This site on a bacterial SCP2 domain-containing protein sets a binder two chemical tasks at once. It presents greasy methionine, phenylalanine and leucine side chains, which generally prefer to be shielded from water, and beside them lysines and aspartates, which are costly to bury without a partner. The binder here is an antibody Fv, with residues numbered sequentially along each chain.

Target sequence: MTAQQIFQEKITERLKERADKILAINSIYEFKVTGEASGDSIWTLDLTQPGGKISQGSGGQAKCTVTISVNDLSDIVEKKLNPQMAFMSGKLKVVGDMGLALKLGNIL

Starting design: VH: EVQLVESGGGVVQPGRSLRLSCAASGFTFSDYNMHWVRQAPGKGPEWVAVIWHDGSATHSADSVKGRFTISRDNSFNTLYLQMNSLGPEDTAVYYCARLEDLKSSGGKQAFAIFWGQGTLVTVSS VL: QSVLTQPPSVSGAPGQRVTISCTGSSSNIGGGEPVHWYQQLPGRAPKLLIFDNNQRASGVPDRFSGSKSGTSASLAITGLQTEDEAYYYCQSFDSSLFSLVFGGGTKVTVL

Predicted starting complex, target first:
Amino acid sequence: MTAQQIFQEKITERLKERADKILAINSIYEFKVTGEASGDSIWTLDLTQPGGKISQGSGGQAKCTVTISVNDLSDIVEKKLNPQMAFMSGKLKVVGDMGLALKLGNIL
Amino acid sequence: EVQLVESGGGVVQPGRSLRLSCAASGFTFSDYNMHWVRQAPGKGPEWVAVIWHDGSATHSADSVKGRFTISRDNSFNTLYLQMNSLGPEDTAVYYCARLEDLKSSGGKQAFAIFWGQGTLVTVSS
Amino acid sequence: QSVLTQPPSVSGAPGQRVTISCTGSSSNIGGGEPVHWYQQLPGRAPKLLIFDNNQRASGVPDRFSGSKSGTSASLAITGLQTEDEAYYYCQSFDSSLFSLVFGGGTKVTVL
């Protein structure tokens, strides 16, 4: 899957399923997706809004920045890679608020 | 060949400190989160702590929080555990550990523990 | 106390089948977290036997098998052999503790 398909299709659907948990997070994530032939891309996941908001690019306001390959991110959304184990193993690299990083399992 | 070699174990009195080391080889150490797991005599293992690949964050079990500090030096491929205020309940074999990415059925990624050989810490008066 | 519950011991004669249970909760096995099994011979580090509930690690004989259902997992050893006498530990991940969690271990005795 491409990063755009992952964010605009899979993660969007997951946010609908998890709406009550999203409101409890009330924070902004930034994802750097690596490993695509077109180059790295940046996606903002704004969970401060009802239903969450996904946009391409950095808004500069994320409290938690996540770096992950497109293949590993695809495996997470296809339920082939547990997001908390991706975090524990180091496949999901994090800068910023580690408490928010621990909550990633609720939105992936 | 992946190798994890622990050192620094020994006998210490209660209330004292001890620093464990783990020399890593056979993989790109700075790409992996690293863990400590301990096993008291006759008991099951207990997860102790994790440190992120770049050393930017750590997480520890409640049983050691505030007393133990996990750290790493990526230039020397070495993981550390600083253990303060040791008590008899901390007597265990301490294992350096990495999660090993294993291919499972259906294309799943699974993570099992790759264990070092361990170093024995005995806290006795 | 171990987060996952295992019987302290099981025994069987050579050639028999033994099973080892591993019981967790909704925050680990019951929440869909995988179970791994390790064999520990005396004086040695644990060695991986079964990963992701039912997958045998490289070099592990097919007389070792695993399963998971609900909040519990099981390791089965068929055709029990004297070299199978060891301690066996289950392991999973707990999302509430954000930690790796283990059973207390089961000693397998070959009669």

All structures and binding effects described here come from computational prediction, not laboratory measurement.

At the start, target F87 and M88 lie against a largely aromatic surface that includes heavy W47 and W52 and light F93 and F98. The heavy CDR3 loop reaches the target's charged patch of D72, D75, K80 and K91. Each step is compared with the parent sequence, meaning the best design so far.

## Step 1: Around the rim

Heavy Y32P + G106D and light S95T + S99R leave the modelled interface about as good as before. All four original residues only graze the target. Light T95 now rests on target Q84 and heavy V50 reaches M88, while light L100 loses M88. These peripheral exchanges seem to matter little, and the parent sequence stays.

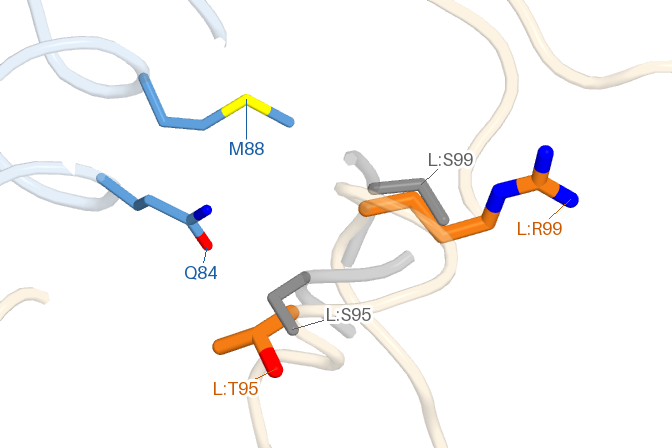
Light S95T + S99R near target Q84 and M88, with old side chains in gray, new ones in orange and target residues in blue. The close-ups each come from a single predicted structure, whose polar contacts are dashed; the text counts only contacts that most of the models share.

## Step 2: Beside target F87

With heavy W52F + light S99P, the modelled interface deteriorates sharply. Heavy W52 lies against target F87 in the parent sequence, whereas light S99 only brushes M88. The variant has no reliable predicted placement, so contacts cannot say whether the smaller ring or proline's backbone constraint is responsible. Neither is kept.

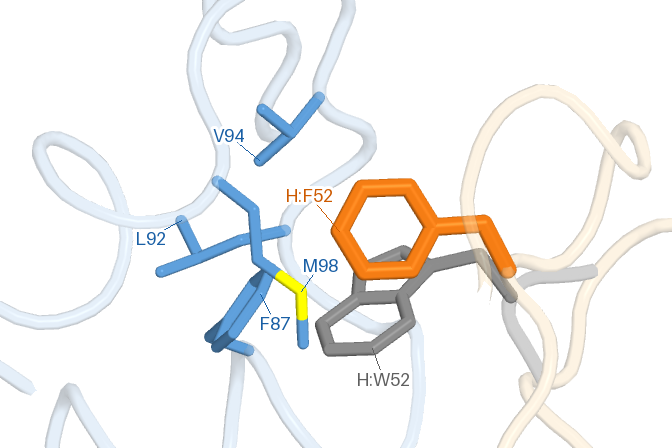
Heavy W52F with target F87, L92, V94 and M98.

## Step 3: Both CDR3 loops

Heavy L99F + light F93P is predicted to be very harmful and is dropped. Heavy L99 originally covers target M88 and S89, and light F93 covers Q84, M85 and M88. The variant cannot be placed with confidence, leaving crowding by phenylalanine or loop distortion by proline as guesses.

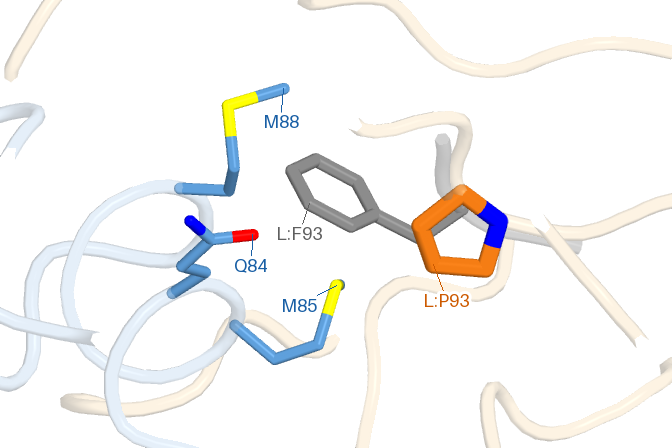
Light F93P, overlaid on the earlier design's pose, with target Q84, M85 and M88.

## Step 4: The charged patch

The modelled interaction gets stronger with heavy D101E + Q109R. Heavy Q109 hydrogen-bonds to target D72, D75 and K91; arginine instead forms salt bridges with both aspartates, keeping the backbone bond to K80 and the contact with L81. It also brings positive charge close to target K91, but heavy E101 preserves the salt bridge to that lysine. Better charge pairing plausibly outweighs a few contacts lost elsewhere. Both substitutions enter the parent sequence.

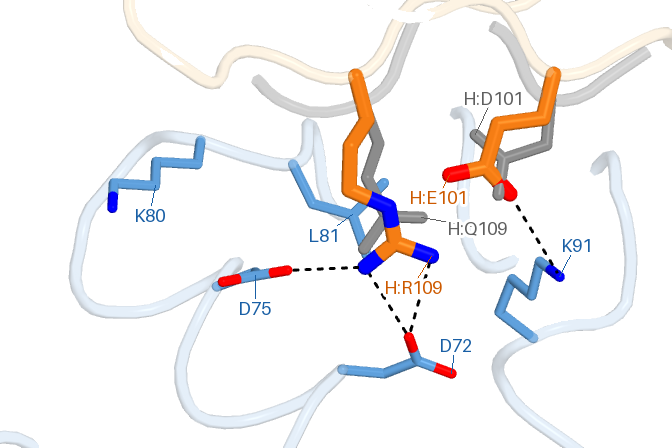
Heavy Q109R + D101E with target D72, D75, K80, L81 and K91.

## Step 5: Redistributing bulk

Heavy W52S + A57L improves the modelled interface and is carried forward. Serine gives up tryptophan's contact with target F87, while leucine reaches V94 as well as the M98 that alanine touched. Heavy H59 also meets M98, and heavy D31 gains a backbone hydrogen bond to target K93. Nonpolar bulk may be better placed at 57 than at 52, though the substitutions are not tested separately.

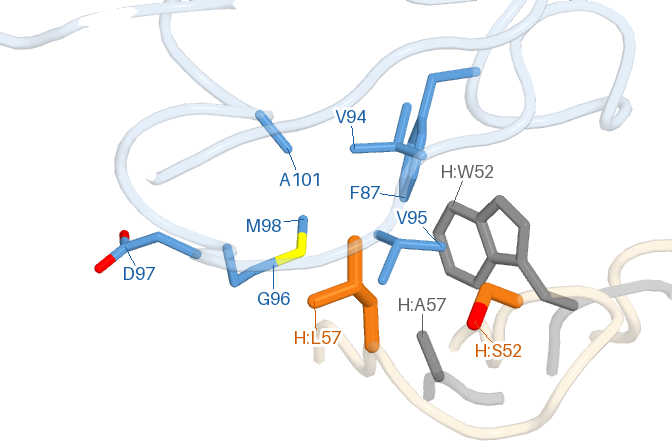
Heavy A57L + W52S with target F87, V94, V95, G96, D97, M98 and A101.

## Step 6: Small polar side chains

Heavy N33S + D54N + G107S with light Q55E is predicted to be helpful. Heavy S33 keeps asparagine's hydrogen bond to the target F87 backbone but sits against M88 instead of S89 and G90. The other three positions touch the target faintly or not at all. Heavy S52 and L57 now meet F87, and V50 meets M88, suggesting a closer fit that cannot be credited to one substitution. All four join the parent sequence.

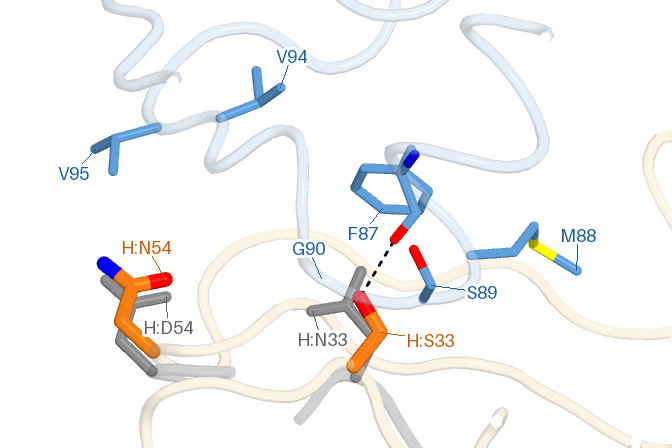
Heavy N33S + D54N with target F87, M88, S89, G90, V94 and V95.

## Step 7: Opposite target K91

The modelled interaction gets weaker with heavy S30D + Y32L + E101F and light S95Q, so they are set aside. Heavy positions 30 and 32 are marginal, and light Q95 retains the backbone hydrogen bond to target Q84. Heavy F101, however, loses the salt bridge to K91. That may leave the lysine uncompensated beside heavy R109, a cost that a new bridge from heavy D31 to target K93 apparently does not cover.

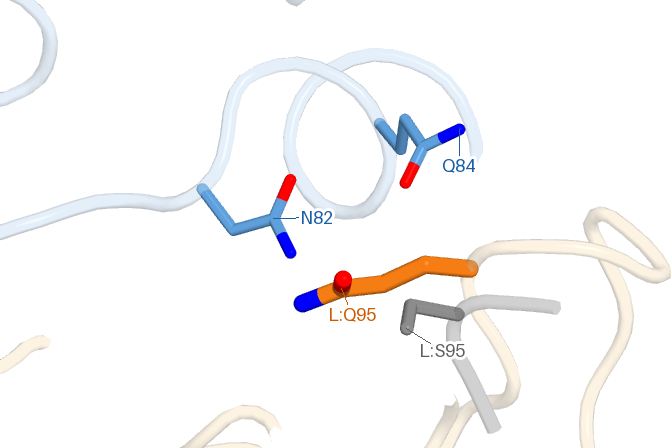
Light S95Q with target N82 and Q84.

## Step 8: Heavy CDR1 and CDR2

Heavy Y32T + S33G + N54T + L57F makes the modelled interface much worse and is discarded. Glycine has no hydroxyl, and the hydrogen bond from position 33 to target F87 disappears. Heavy F57 keeps F87 and M98 but trades V94 for L102. Either change could spoil the fit, while positions 32 and 54 remain peripheral.

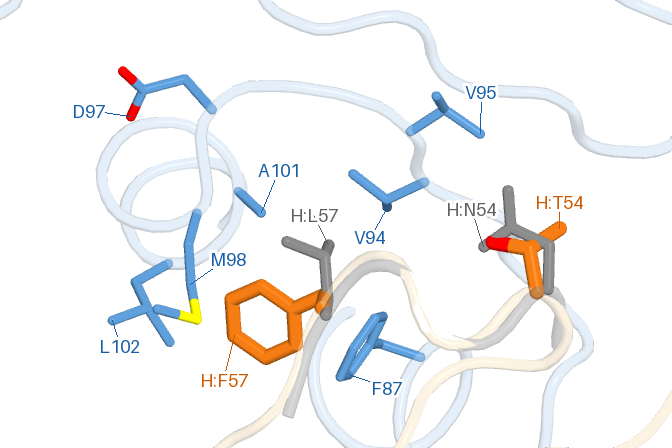
Heavy L57F + N54T with target F87, V94, V95, D97, M98, A101 and L102.

## Step 9: Side-chain length

Heavy D31Q + S52M + L99A with light S95A is predicted to be harmful. Heavy Q31 and light A95 lose the backbone hydrogen bonds to target K93 and Q84, respectively, and heavy A99 no longer reaches M88. Heavy M52 still touches F87, but L57 loses it and S33 shifts toward S89 and G90. Coverage of the hydrophobic center seems to suffer, and the parent sequence stands.

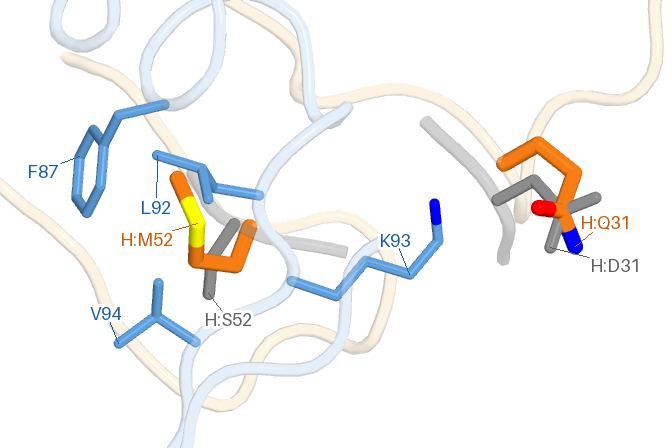
Heavy S52M + D31Q with target F87, L92, K93 and V94.

## Step 10: Near the target strand

Under heavy D31R + V50A + S52N + S107D, the modelled interface deteriorates, and nothing is retained. Heavy R31 loses the hydrogen bond to target K93 and puts positive charge in that lysine's neighborhood. Heavy N52 exchanges contact with F87 for a bond to the V94 backbone, which evidently does not rescue the combination. Heavy A50 still touches M88, and D107 only skims K80.

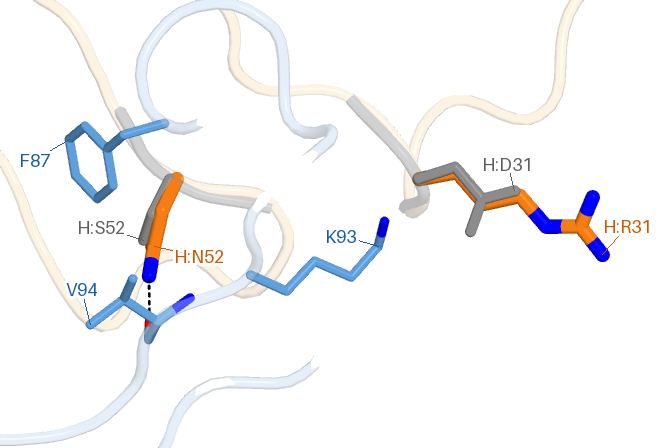
Heavy D31R + S52N with target F87, K93 and V94.

## Step 11: Leucine and tyrosine

Heavy S56L + light F98Y weakens the modelled interaction and is not adopted. Heavy L56 loses serine's faint contact with target V94 through G96. Light Y98 touches the same Q84, F87, M88 and L102 as phenylalanine, while heavy L57 loses F87. A hydroxyl may suit this greasy spot poorly, but the contacts offer no firm explanation.

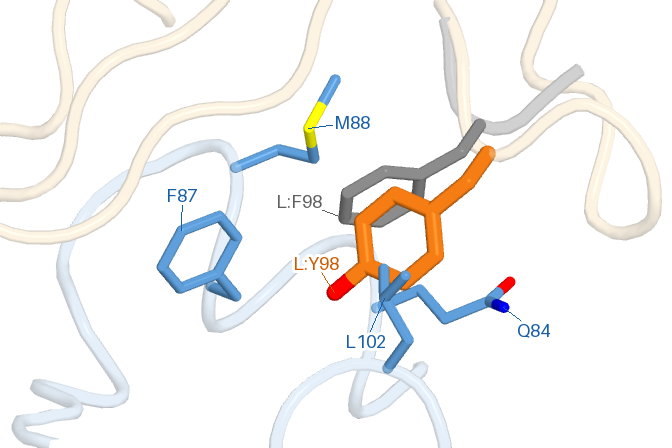
Light F98Y with target Q84, F87, M88 and L102.

## Step 12: Methionine and serine

Heavy Y32M + light F93S is predicted to be harmless, without being a gain. Heavy M32 stays peripheral. Light S93 gives up phenylalanine's close contact with target Q84, M85 and M88, and the backbone bond to Q84 passes from light S95 to D94. The ring thus appears dispensable here despite its contacts. The parent sequence is unchanged.

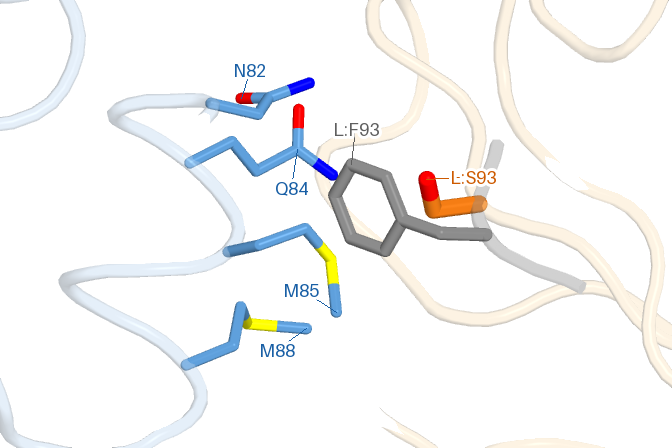
Light F93S with target N82, Q84, M85 and M88.

## Step 13: Two phenylalanines

The modelled interaction becomes far weaker with heavy F111D + light F93T, and the pair is rejected. Heavy F111 spans target L81, M85, S89 and K91; aspartate keeps M85 and forms a salt bridge with K91 but uncovers the rest. Light T93 only grazes M85. Since serine was tolerated at light 93, putting a charge in place of the heavy 111 ring is the likelier cause.

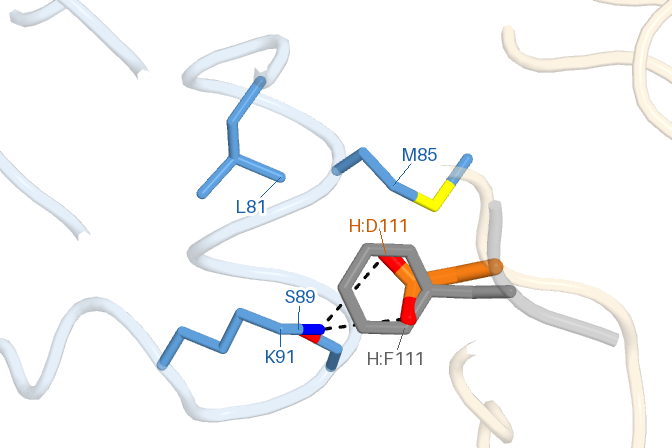
Heavy F111D with target L81, M85, S89 and K91.

## Step 14: Around F87 and M88

Heavy D31Q + S52V + L99M with light F98P is predicted to be severely harmful and goes no further. Light P98 keeps only target L102, abandoning Q84, F87 and M88. Heavy M99 moves from M88 to M85, Q31 loses its bond to K93, and V52 still meets F87. Heavy S33 also loses M88 and L57 loses F87, so poorer burial of these target side chains is a reasonable explanation.

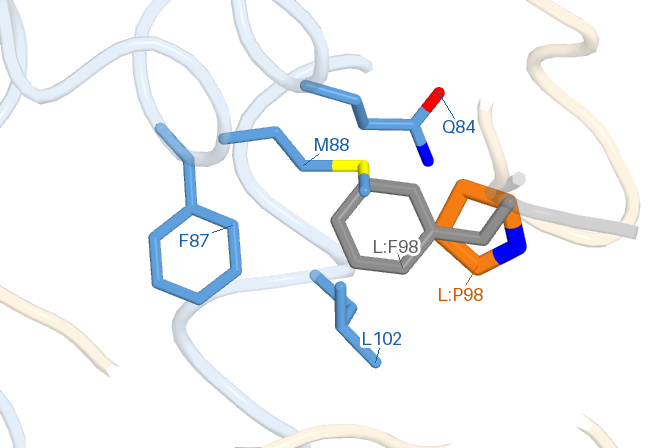
Light F98P with target Q84, F87, M88 and L102.

## Step 15: Histidine and valine

Heavy Y32H + L99V makes no real difference to the modelled interface. Heavy H32 skims target S89 and G90 as tyrosine does, and V99 preserves leucine's contacts with M88 and S89. A smaller branched side chain seems sufficient, but the parent sequence is retained.

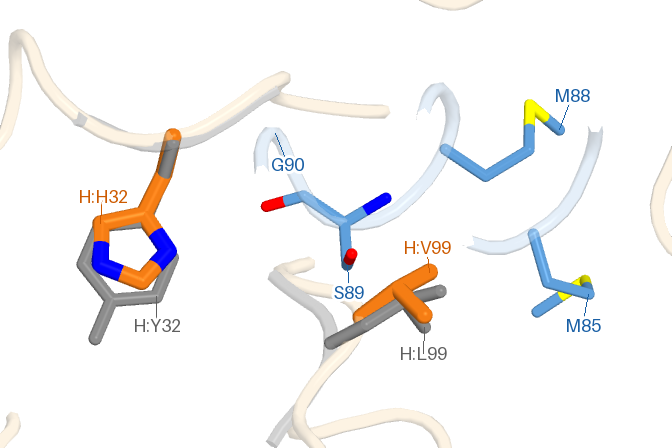
Heavy L99V + Y32H with target M85, M88, S89 and G90.

## What this target wants

The best design comes from step 6 and carries heavy N33S + W52S + D54N + A57L + D101E + G107S + Q109R with light Q55E. Its interface is confidently modelled and predicted to be far better than the starting one.

Final design: VH: EVQLVESGGGVVQPGRSLRLSCAASGFTFSDYSMHWVRQAPGKGPEWVAVISHNGSLTHSADSVKGRFTISRDNSFNTLYLQMNSLGPEDTAVYYCARLEELKSSGSKRAFAIFWGQGTLVTVSS VL: QSVLTQPPSVSGAPGQRVTISCTGSSSNIGGGEPVHWYQQLPGRAPKLLIFDNNERASGVPDRFSGSKSGTSASLAITGLQTEDEAYYYCQSFDSSLFSLVFGGGTKVTVL

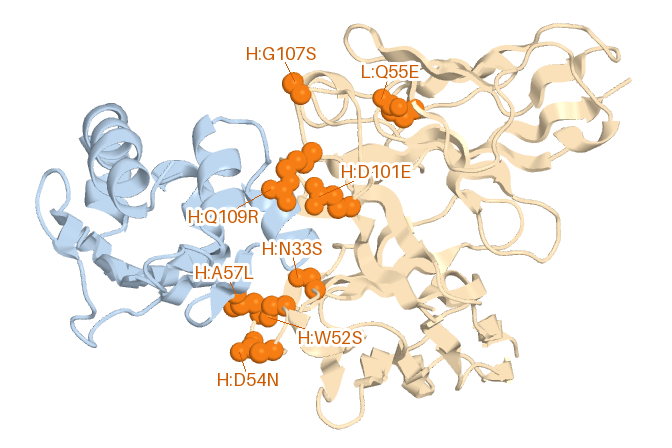
The whole final complex, with the target in pale blue, the binder in pale orange and side chains that differ from the start as orange spheres.

The predictions favor nonpolar cover for target F87 and M88, supplied by heavy W47 and V50, leucine or valine at heavy 99, and phenylalanine at light 98. Leucine at heavy 57, paired with serine at 52, extends that cover to V94 and M98, while heavy F111 shields L81 and M85. Heavy S33 and H35 provide hydrogen bonds to the backbone of this hydrophobic center.

At the charged edge, the predictions favor arginine at heavy 109 for target D72 and D75, an acid at heavy 101 for K91, and aspartate at heavy 31 near K93. Heavy 32 accepts varied side chains, and light 93 tolerates serine.

Most substitutions come in groups, so the cautions are inferences: avoid uncovering F87 and M88, removing the acid at heavy 101, placing a charge at heavy 111, or introducing proline at light 93, 98 or 99.